Designing a minibinder for a 2'-5' RNA ligase family protein

How can a small helical protein grip a surface where nonpolar patches lie among charged side chains and exposed backbone? It has to cover the greasy parts while offering partners to the polar groups it takes away from water. Our target, a 2'-5' RNA ligase family protein from Chloroflexota, poses this problem across helices, strands and loops.

The target sequence is: MQSVCSLLPSEYAERVVEARARLSGLPAIGAIYDPPFAHFTHQLAEEYDWEGLRQAPGAQAKREKPISVRTSGVLLFSGEELSLAVAVFRSQQLADFQARVWDVVSAHAQGTIVGFYQPEVWLPHVTVKRCGKDPKVFGEAMSLLAQNNAFDWSMTVDNIAVQHDPGKNSRTHYLRLHFPLAG

The starting binder has 69 residues, in two helices joined by a loop: MSKEKQLLKIMRKYVKEYFKQHDELQQKFEDRGGKVTDEQYDEFLKEEGPKRDKLDKAYNKDLQEVLNQ

In silico complex, binder last:
């Protein structure tokens, strides 16, 4: 899977890493892999046409100004696996930006595009920690998070990036592409 | 040092290493004027894939050693 995303400014990325380290102190979830980059995702797809994807978001980024992004609170994601995330406010400015990114990169998507990120239903978030499948451990993670967290942030987001998994035997997400918003 | 502080130190270290690997990959693109074919890009990934897998294994090993204390 490939994630077209924005990275958090370093100050707030550090706060996500601090929260992740705290939750990772629980042995049942500490070994669960999380991507190392604090980010929120605009689109998730199986694959892209990489020649096209290297060009189109780069051209867009040259026309886009950095964006004011607000966060507040924690989201719980349920399903096959449980996770905790920082809630990102879907302002009209952020929603419009995400829709523009979506349109640009959708032309280069190959295979499945994950419907969860479609602009009309987009719930922006920054994953702090994947918490596995055990609801009791998840309750412990929530308790730890509640003790010391003000995720009430105002940040300037200045990039479009792409995270890549290079192979079927690799679980490493790494940064493939990074475009500063220079508009 | 607490488990939390040890884990944080490890996570900070590996975030820096992941950014360093990205900067090296980005330099390969810049050395070719920022334009590569899909075949050239696949060649970069073949070189970067093993490096990233090694870094991921080292990261997971360091985390696991703290978690097993």
């Amino acid at each position: 899977m490939q994630s077209v995303c924005s990275l958090l400014p370093s100050e707030y990325a550090e706060r996500v890493v601090e929260a992740r380290a705290r939750l990772s102190g629980l042995p049942a979830i500490g070994a669960i892999y999380d991507p190392p980059f604090a980010h929120f995702t605009h689109q998730l797809a199986e694959e892209y046409d990489w020649e096209g994807l290297r060009q189109a978001p780069g051209a867009q980024a040259k026309r886009e100004k950095p964006i004011s992004v607000r966060t507040s609170g924690v989201l719980l994601f349920s399903g096959e696996e449980l996770s905790l995330a920082v809630a990102v406010f879907r302002s009209q400015q952020l929603a419009d930006f995400q829709a523009r990114v979506w349109d640009v990169v959708s032309a280069h998507a190959q295979g499945t595009i994950v419907g969860f990120y479609q602009p009309e239903v987009w719930l922006p978030h920054v994953t702090v920690k994947r918490c596995g499948k055990d609801p009791k451990v998840f309750g412990e993670a929530m308790s730890l998070l509640a003790q010391n967290n003000a995720f009430d942030w105002s940040m300037t987001v200045d990039n479009i990036a792409v995270q890549h998994d290079p192979g079927k035997n690799s679980r490493t997400h790494y940064l493939r592409l990074h475009f500063p918003l220079a508009g | 040092m607490s488990k939390e502080k040890q884990l944080l130190k490890i996570m900070r270290k590996y975030v820096k290493e992941y950014f360093k690997q990205h900067d090296e990959l980005q330099q390969k693109f810049e050395d070719r004027g920022g334009k590569v074919t899909d075949e050239q890009y696949d060649e970069f990934l073949k070189e970067e894939g093993p490096k990233r897998d090694k870094l991921d294994k080292a990261y997971n090993k360091d985390l696991q050693e703290v978690l097993n204390q």

All structures here are modelled, and each effect on binding is predicted from them rather than measured. Each step edits the working design, the best one so far.

1. What happens with H22Q in the binder's first helix and V36L in its loop? The pair is predicted to be helpful. Glutamine keeps histidine's hydrogen bond to the backbone of target L175 but lets go of L177, while leucine only grazes target R54, which valine lay against. Elsewhere, binder D38 gains a salt bridge to target R176, which may outweigh some lost packing along the first helix. Neither edit can be credited alone, and both enter the working design.

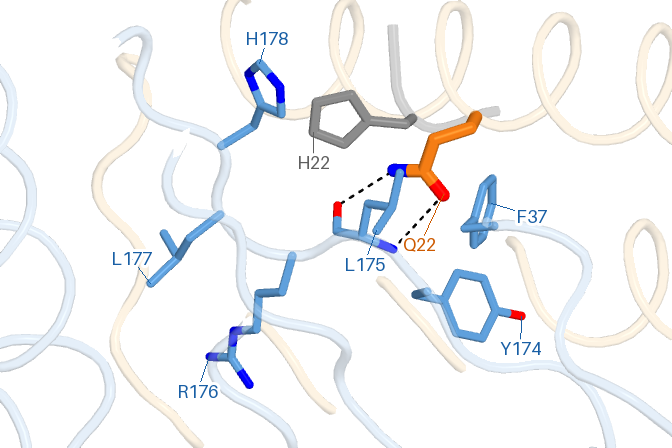
H22Q near target L175 and L177, with the old side chain gray, the new one orange and target residues blue, as in all the close-ups. Dashes in these pictures mark polar contacts in a single prediction; the discussion ignores those that don't recur across predictions.

2. How do E48N and L67I fare in the second helix? They are predicted to be helpful. Glutamate hardly reached target Y174, whereas asparagine rests against it and forms a hydrogen bond, so a short, neutral amide may suit this tyrosine better. Isoleucine stays on target G30 and trades A31 for P27. Binder Y41 also gains a hydrogen bond to target H164. We carry both edits forward.

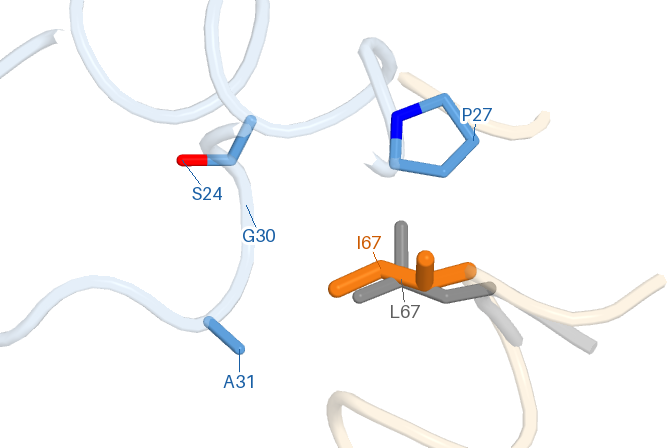
L67I beside target P27, G30 and A31.

3. What about L7F in the first helix with D56N in the second? This step is predicted to be very harmful. Leucine sat against target A21 and S24, and aspartate hydrogen-bonded to target T172. The edited binder cannot be placed reliably on the target, so there are no new contacts to explain the result. The working design stays as it is.

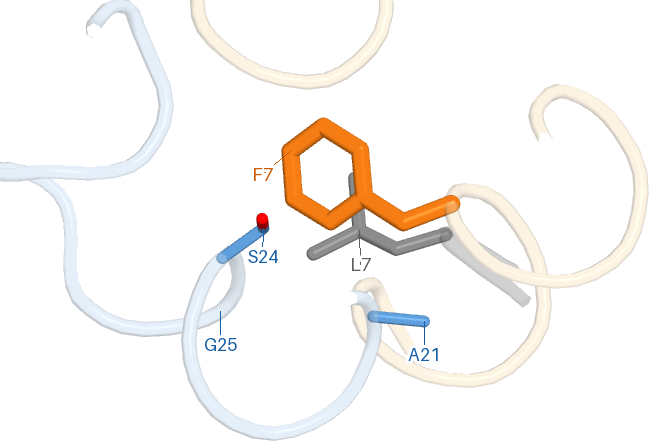
L7F with target A21, S24 and G25.

4. And if L7Q comes with P50W in the second helix? The combination is predicted to be strongly harmful. Glutamine loses leucine's hold on target A21 and S24, and tryptophan finds no lasting partner where proline brushed target R171. The binder shifts, and its E4 and L8 lose packing against target R22 and V17, respectively. A polar side chain may seat this helix poorly, though the tryptophan could also be responsible. Neither edit is kept.

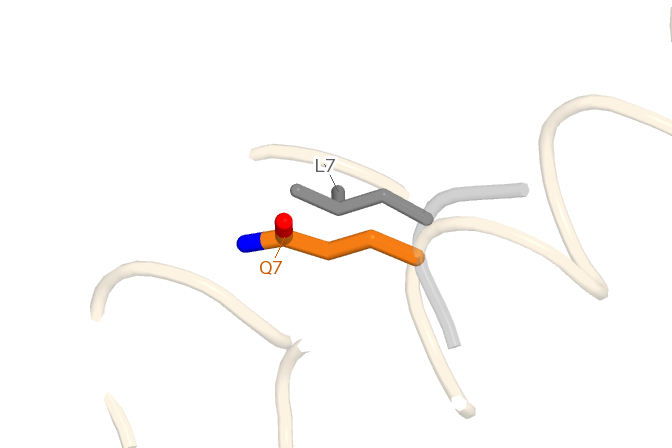
L7Q, with the old binder laid onto the new pose and no target residue near enough to draw.

5. What follows from F19V in the first helix and D38Y at the start of the second? These edits are predicted to be very harmful. Valine scarcely reaches target F37, which the phenylalanine ring lay against. Tyrosine touches target W50 and R176, but cannot make aspartate's salt bridges to R54 and R176. Lost aromatic packing and lost charge pairing are both plausible costs, and we drop the pair.

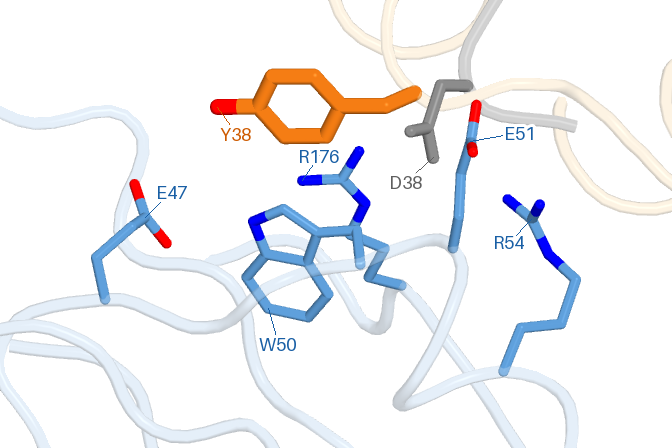
D38Y among target W50, E51, R54 and R176.

6. How does the design respond to E4Q near its N-terminus and F44Y in the second helix? Together they are predicted to be markedly harmful. Glutamine still lies along target R22, but without the charge for a salt bridge. Tyrosine fails to keep phenylalanine's contact with target Y174, and binder D38 loses its bridge to target R176. Even close chemical relatives can apparently unsettle an interface, and these are set aside.

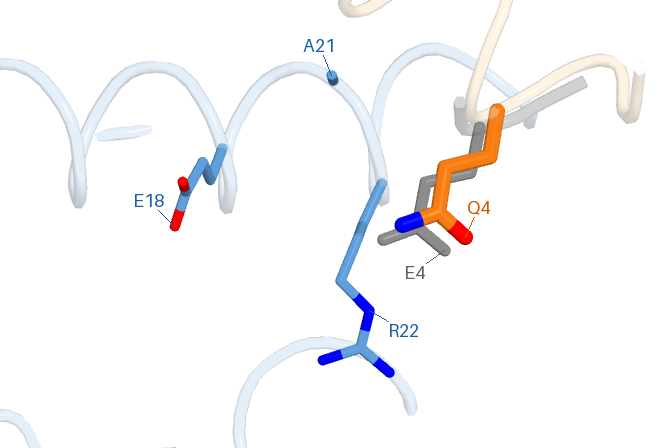
E4Q next to target E18, A21 and R22.

7. What do K3E and L7R do early in the first helix? They are predicted to be harmful. Glutamate gives up lysine's contact with target G25. Arginine lies over target S24 and G25 and hydrogen-bonds to the backbone of A21, in place of leucine's packing against that alanine. The new bond may not repay the cost of drawing a charged group out of water. The working design is unchanged.

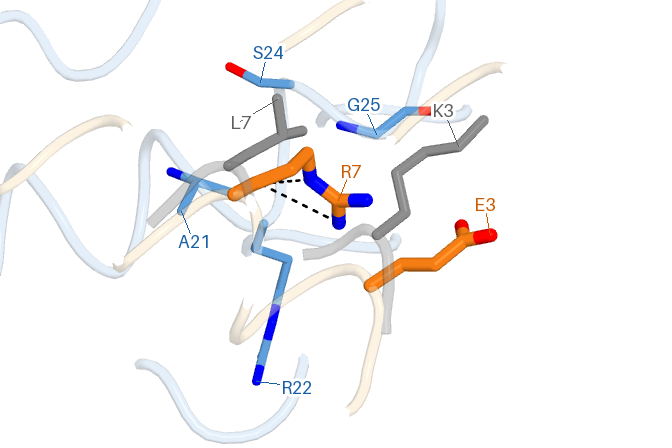
L7R and K3E facing target A21, R22, S24 and G25.

8. Where do Q22S in the first helix and I67M near the C-terminus lead? The result is predicted to be very harmful. Serine preserves the hydrogen bond to the backbone of target L175, and methionine exchanges target P27 for A31 while staying on G30. Elsewhere, binder L7 leaves target A21, and binder N48 loses its bond to target Y174. These modest changes do not readily explain so large an effect. We keep Q22 and I67.

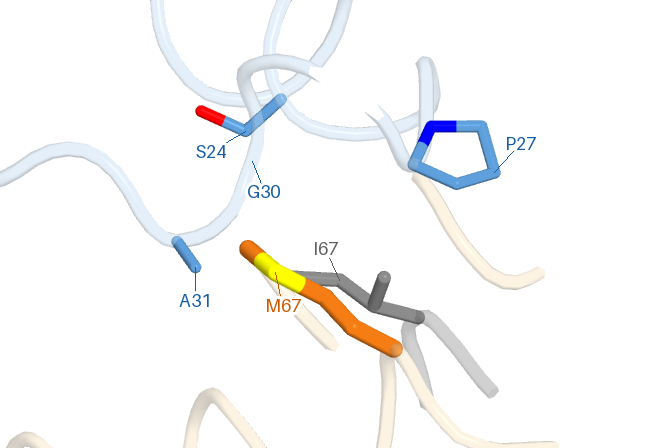
I67M near target P27, G30 and A31.

9. What if L7F and D56N are joined by G49N in the second helix? The trio is predicted to be harmful. Phenylalanine covers leucine's patch on the target plus G25, while binder N56 leaves target T172 for R171, and binder Y18 loses T172 too. N49 hydrogen-bonds to target Y174, which glycine only skimmed. Nothing is kept, but the setback is smaller than in step 3, which differs only by lacking G49N, so that edit appears useful in this setting.

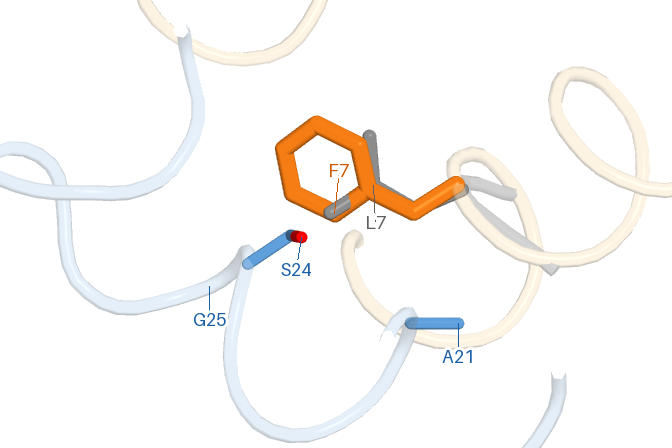
L7F alongside target A21, S24 and G25.

10. What comes of R52K and D53E, neighbours in the second helix? Although both preserve charge, they are predicted to be harmful. Lysine rests on target T172 and Y174 but lacks arginine's hydrogen bonds to the backbone of T172 and H173. Glutamate loses aspartate's salt bridge to target R171. Shape probably matters here, since arginine's flat, branched tip can span acceptors that lysine's cannot. Both edits are discarded.

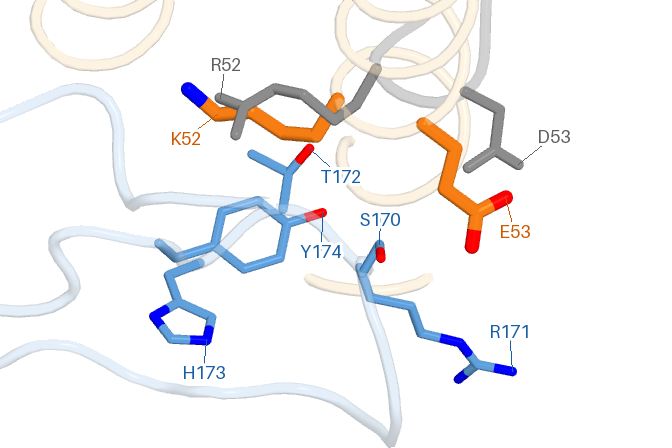
R52K and D53E along the target stretch from S170 to Y174.

11. How about F19L in the first helix and Y41F in the second? This pair is predicted to be harmful. Leucine still meets target F37, and phenylalanine still lies against target H164 and R176. Without tyrosine's hydroxyl, however, the hydrogen bond to H164 disappears, and binder N48 also loses its bond to target Y174. Those losses may explain the result, as may the smaller side chain at 19. F19 and Y41 stay.

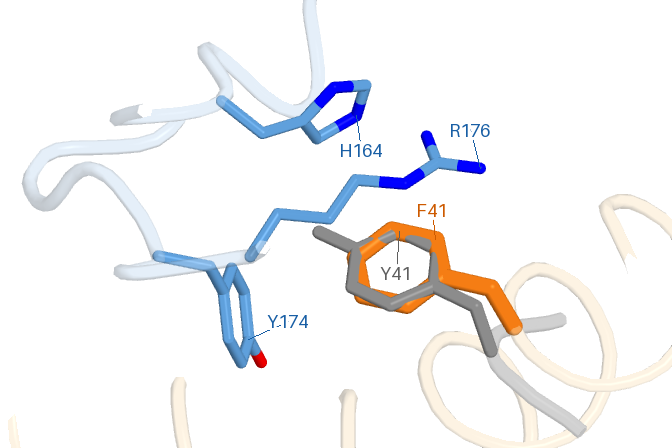
Y41F with target H164, Y174 and R176.

12. What is the effect of E4T and M11F in the first helix with R52L in the second? It is predicted to be severely harmful. Threonine forfeits the salt bridge to target R22. Leucine keeps contact with target Y174, but its side chain cannot hydrogen-bond to the backbone of T172 and H173. Phenylalanine meets target V17, R20 and A21, just as methionine did. The polar losses echo steps 6 and 10 and seem the likelier cause. None of the edits is retained.

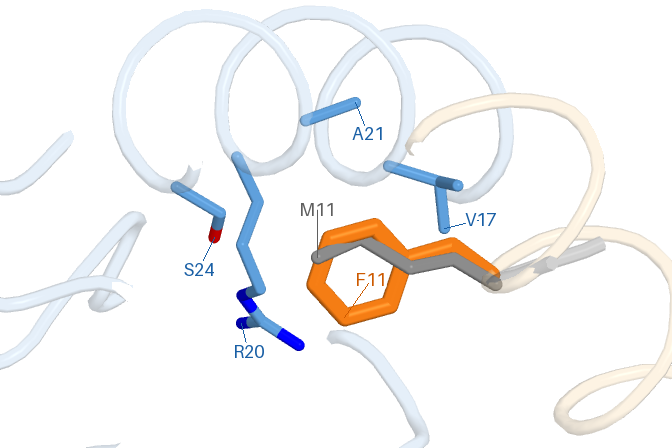
M11F against target V17, R20 and A21.

13. What happens when L36Y in the loop accompanies L45N and R52Y in the second helix? The set is predicted to be very harmful. Y36 keeps the backbone hydrogen bond to target R54 and adds packing there, while N45 swaps leucine's nonpolar contact with target Y174 for a hydrogen bond. Y52, like lysine and leucine before it, touches Y174 but misses the backbone of target T172 and H173. That recurring loss suggests a need for arginine, though no step isolates it. The working design stands.

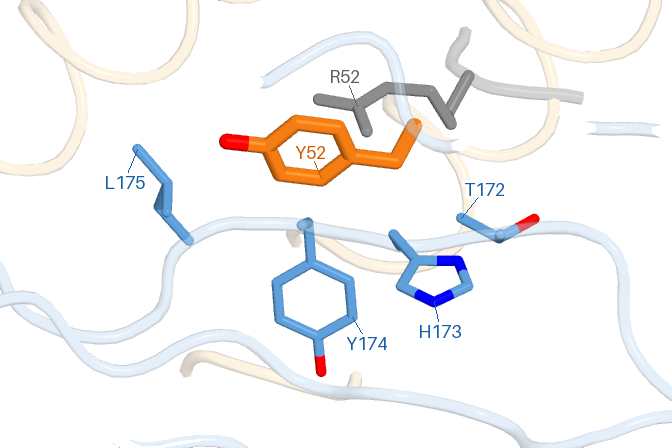
R52Y beside target T172, H173 and Y174.

14. How do M11Y in the first helix and T37L in the loop turn out? They are predicted to be strongly harmful. Tyrosine retains methionine's neighbours and adds a hydrogen bond to target R20, while leucine loses threonine's faint contact with target R54. The binder moves, parting its L7, L8 and R12 from their packing with target S24, V17 and E14, respectively. Perhaps the rigid ring displaces the helix where flexible methionine fitted. We leave both edits behind.

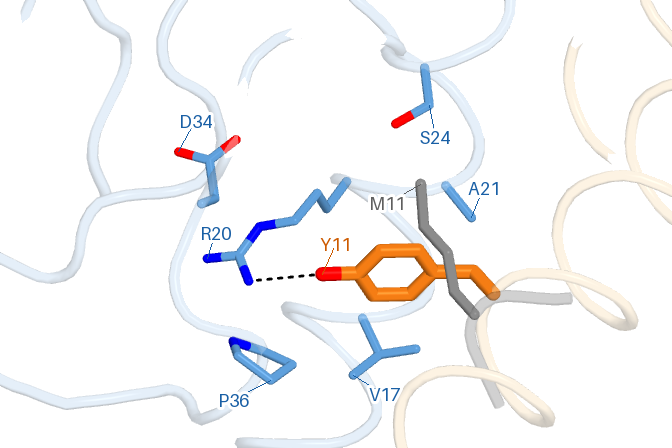
M11Y among target V17, R20, A21 and P36.

15. What do we get from F29V in the first helix with G49N and N60E in the second? This combination is predicted to be helpful. Neither residue at 29 holds a lasting contact with the target. N49 again hydrogen-bonds to target Y174, and E60 forms a salt bridge to target R171 where asparagine had no regular partner. Binder N48 now engages Y174 through a backbone hydrogen bond. The added polar pairings probably account for the gain, although their shares cannot be separated. All three edits are kept.

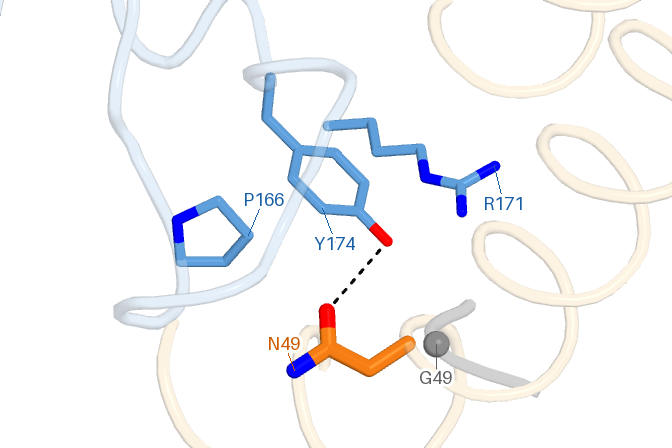
G49N near target P166, R171 and Y174.

The best design overall carries H22Q, F29V, V36L, E48N, G49N, N60E and L67I. It is predicted to bind far better than the start, and its interface is modelled with confidence.

Its sequence is: MSKEKQLLKIMRKYVKEYFKQQDELQQKVEDRGGKLTDEQYDEFLKENNPKRDKLDKAYEKDLQEVINQ

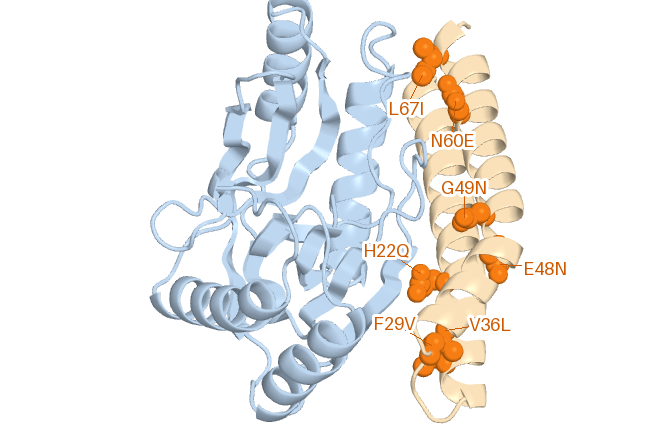
The whole final complex, with the target pale blue, the binder pale orange and side chains that differ from the start as orange spheres.

So what does this target want? Because the edits came in groups, the preferences at single positions are inferences. On the binder's first helix, the predictions favor nonpolar, nonaromatic side chains, L7, L8 and M11, against the target helix around V17 and A21. Complementary charges flank them, with binder E4 meeting target R22 and binder R12 meeting target E14 and E18. Further along, the binder's Y18 and F19 rings cover target F37, and its Q22 bonds to the backbone of target L175.

On the second helix, the predictions favor precise polar partners: aspartate at 38 for target R176, tyrosine at 41 for target H164, arginine at 52 for the backbone of target T172 and H173, aspartate at 56 for target T172, and glutamate at 60 for target R171. Target Y174 is best surrounded by the binder's nonpolar F44 and L45 and its asparagines at 48 and 49, while binder I67 covers target P27 and G30. The predictions argue against aromatic or polar replacements at binder positions 7 and 11, against neutralizing the acids at 4, 38 and 56, and against assuming that a similar side chain will preserve a hydrogen bond or salt bridge.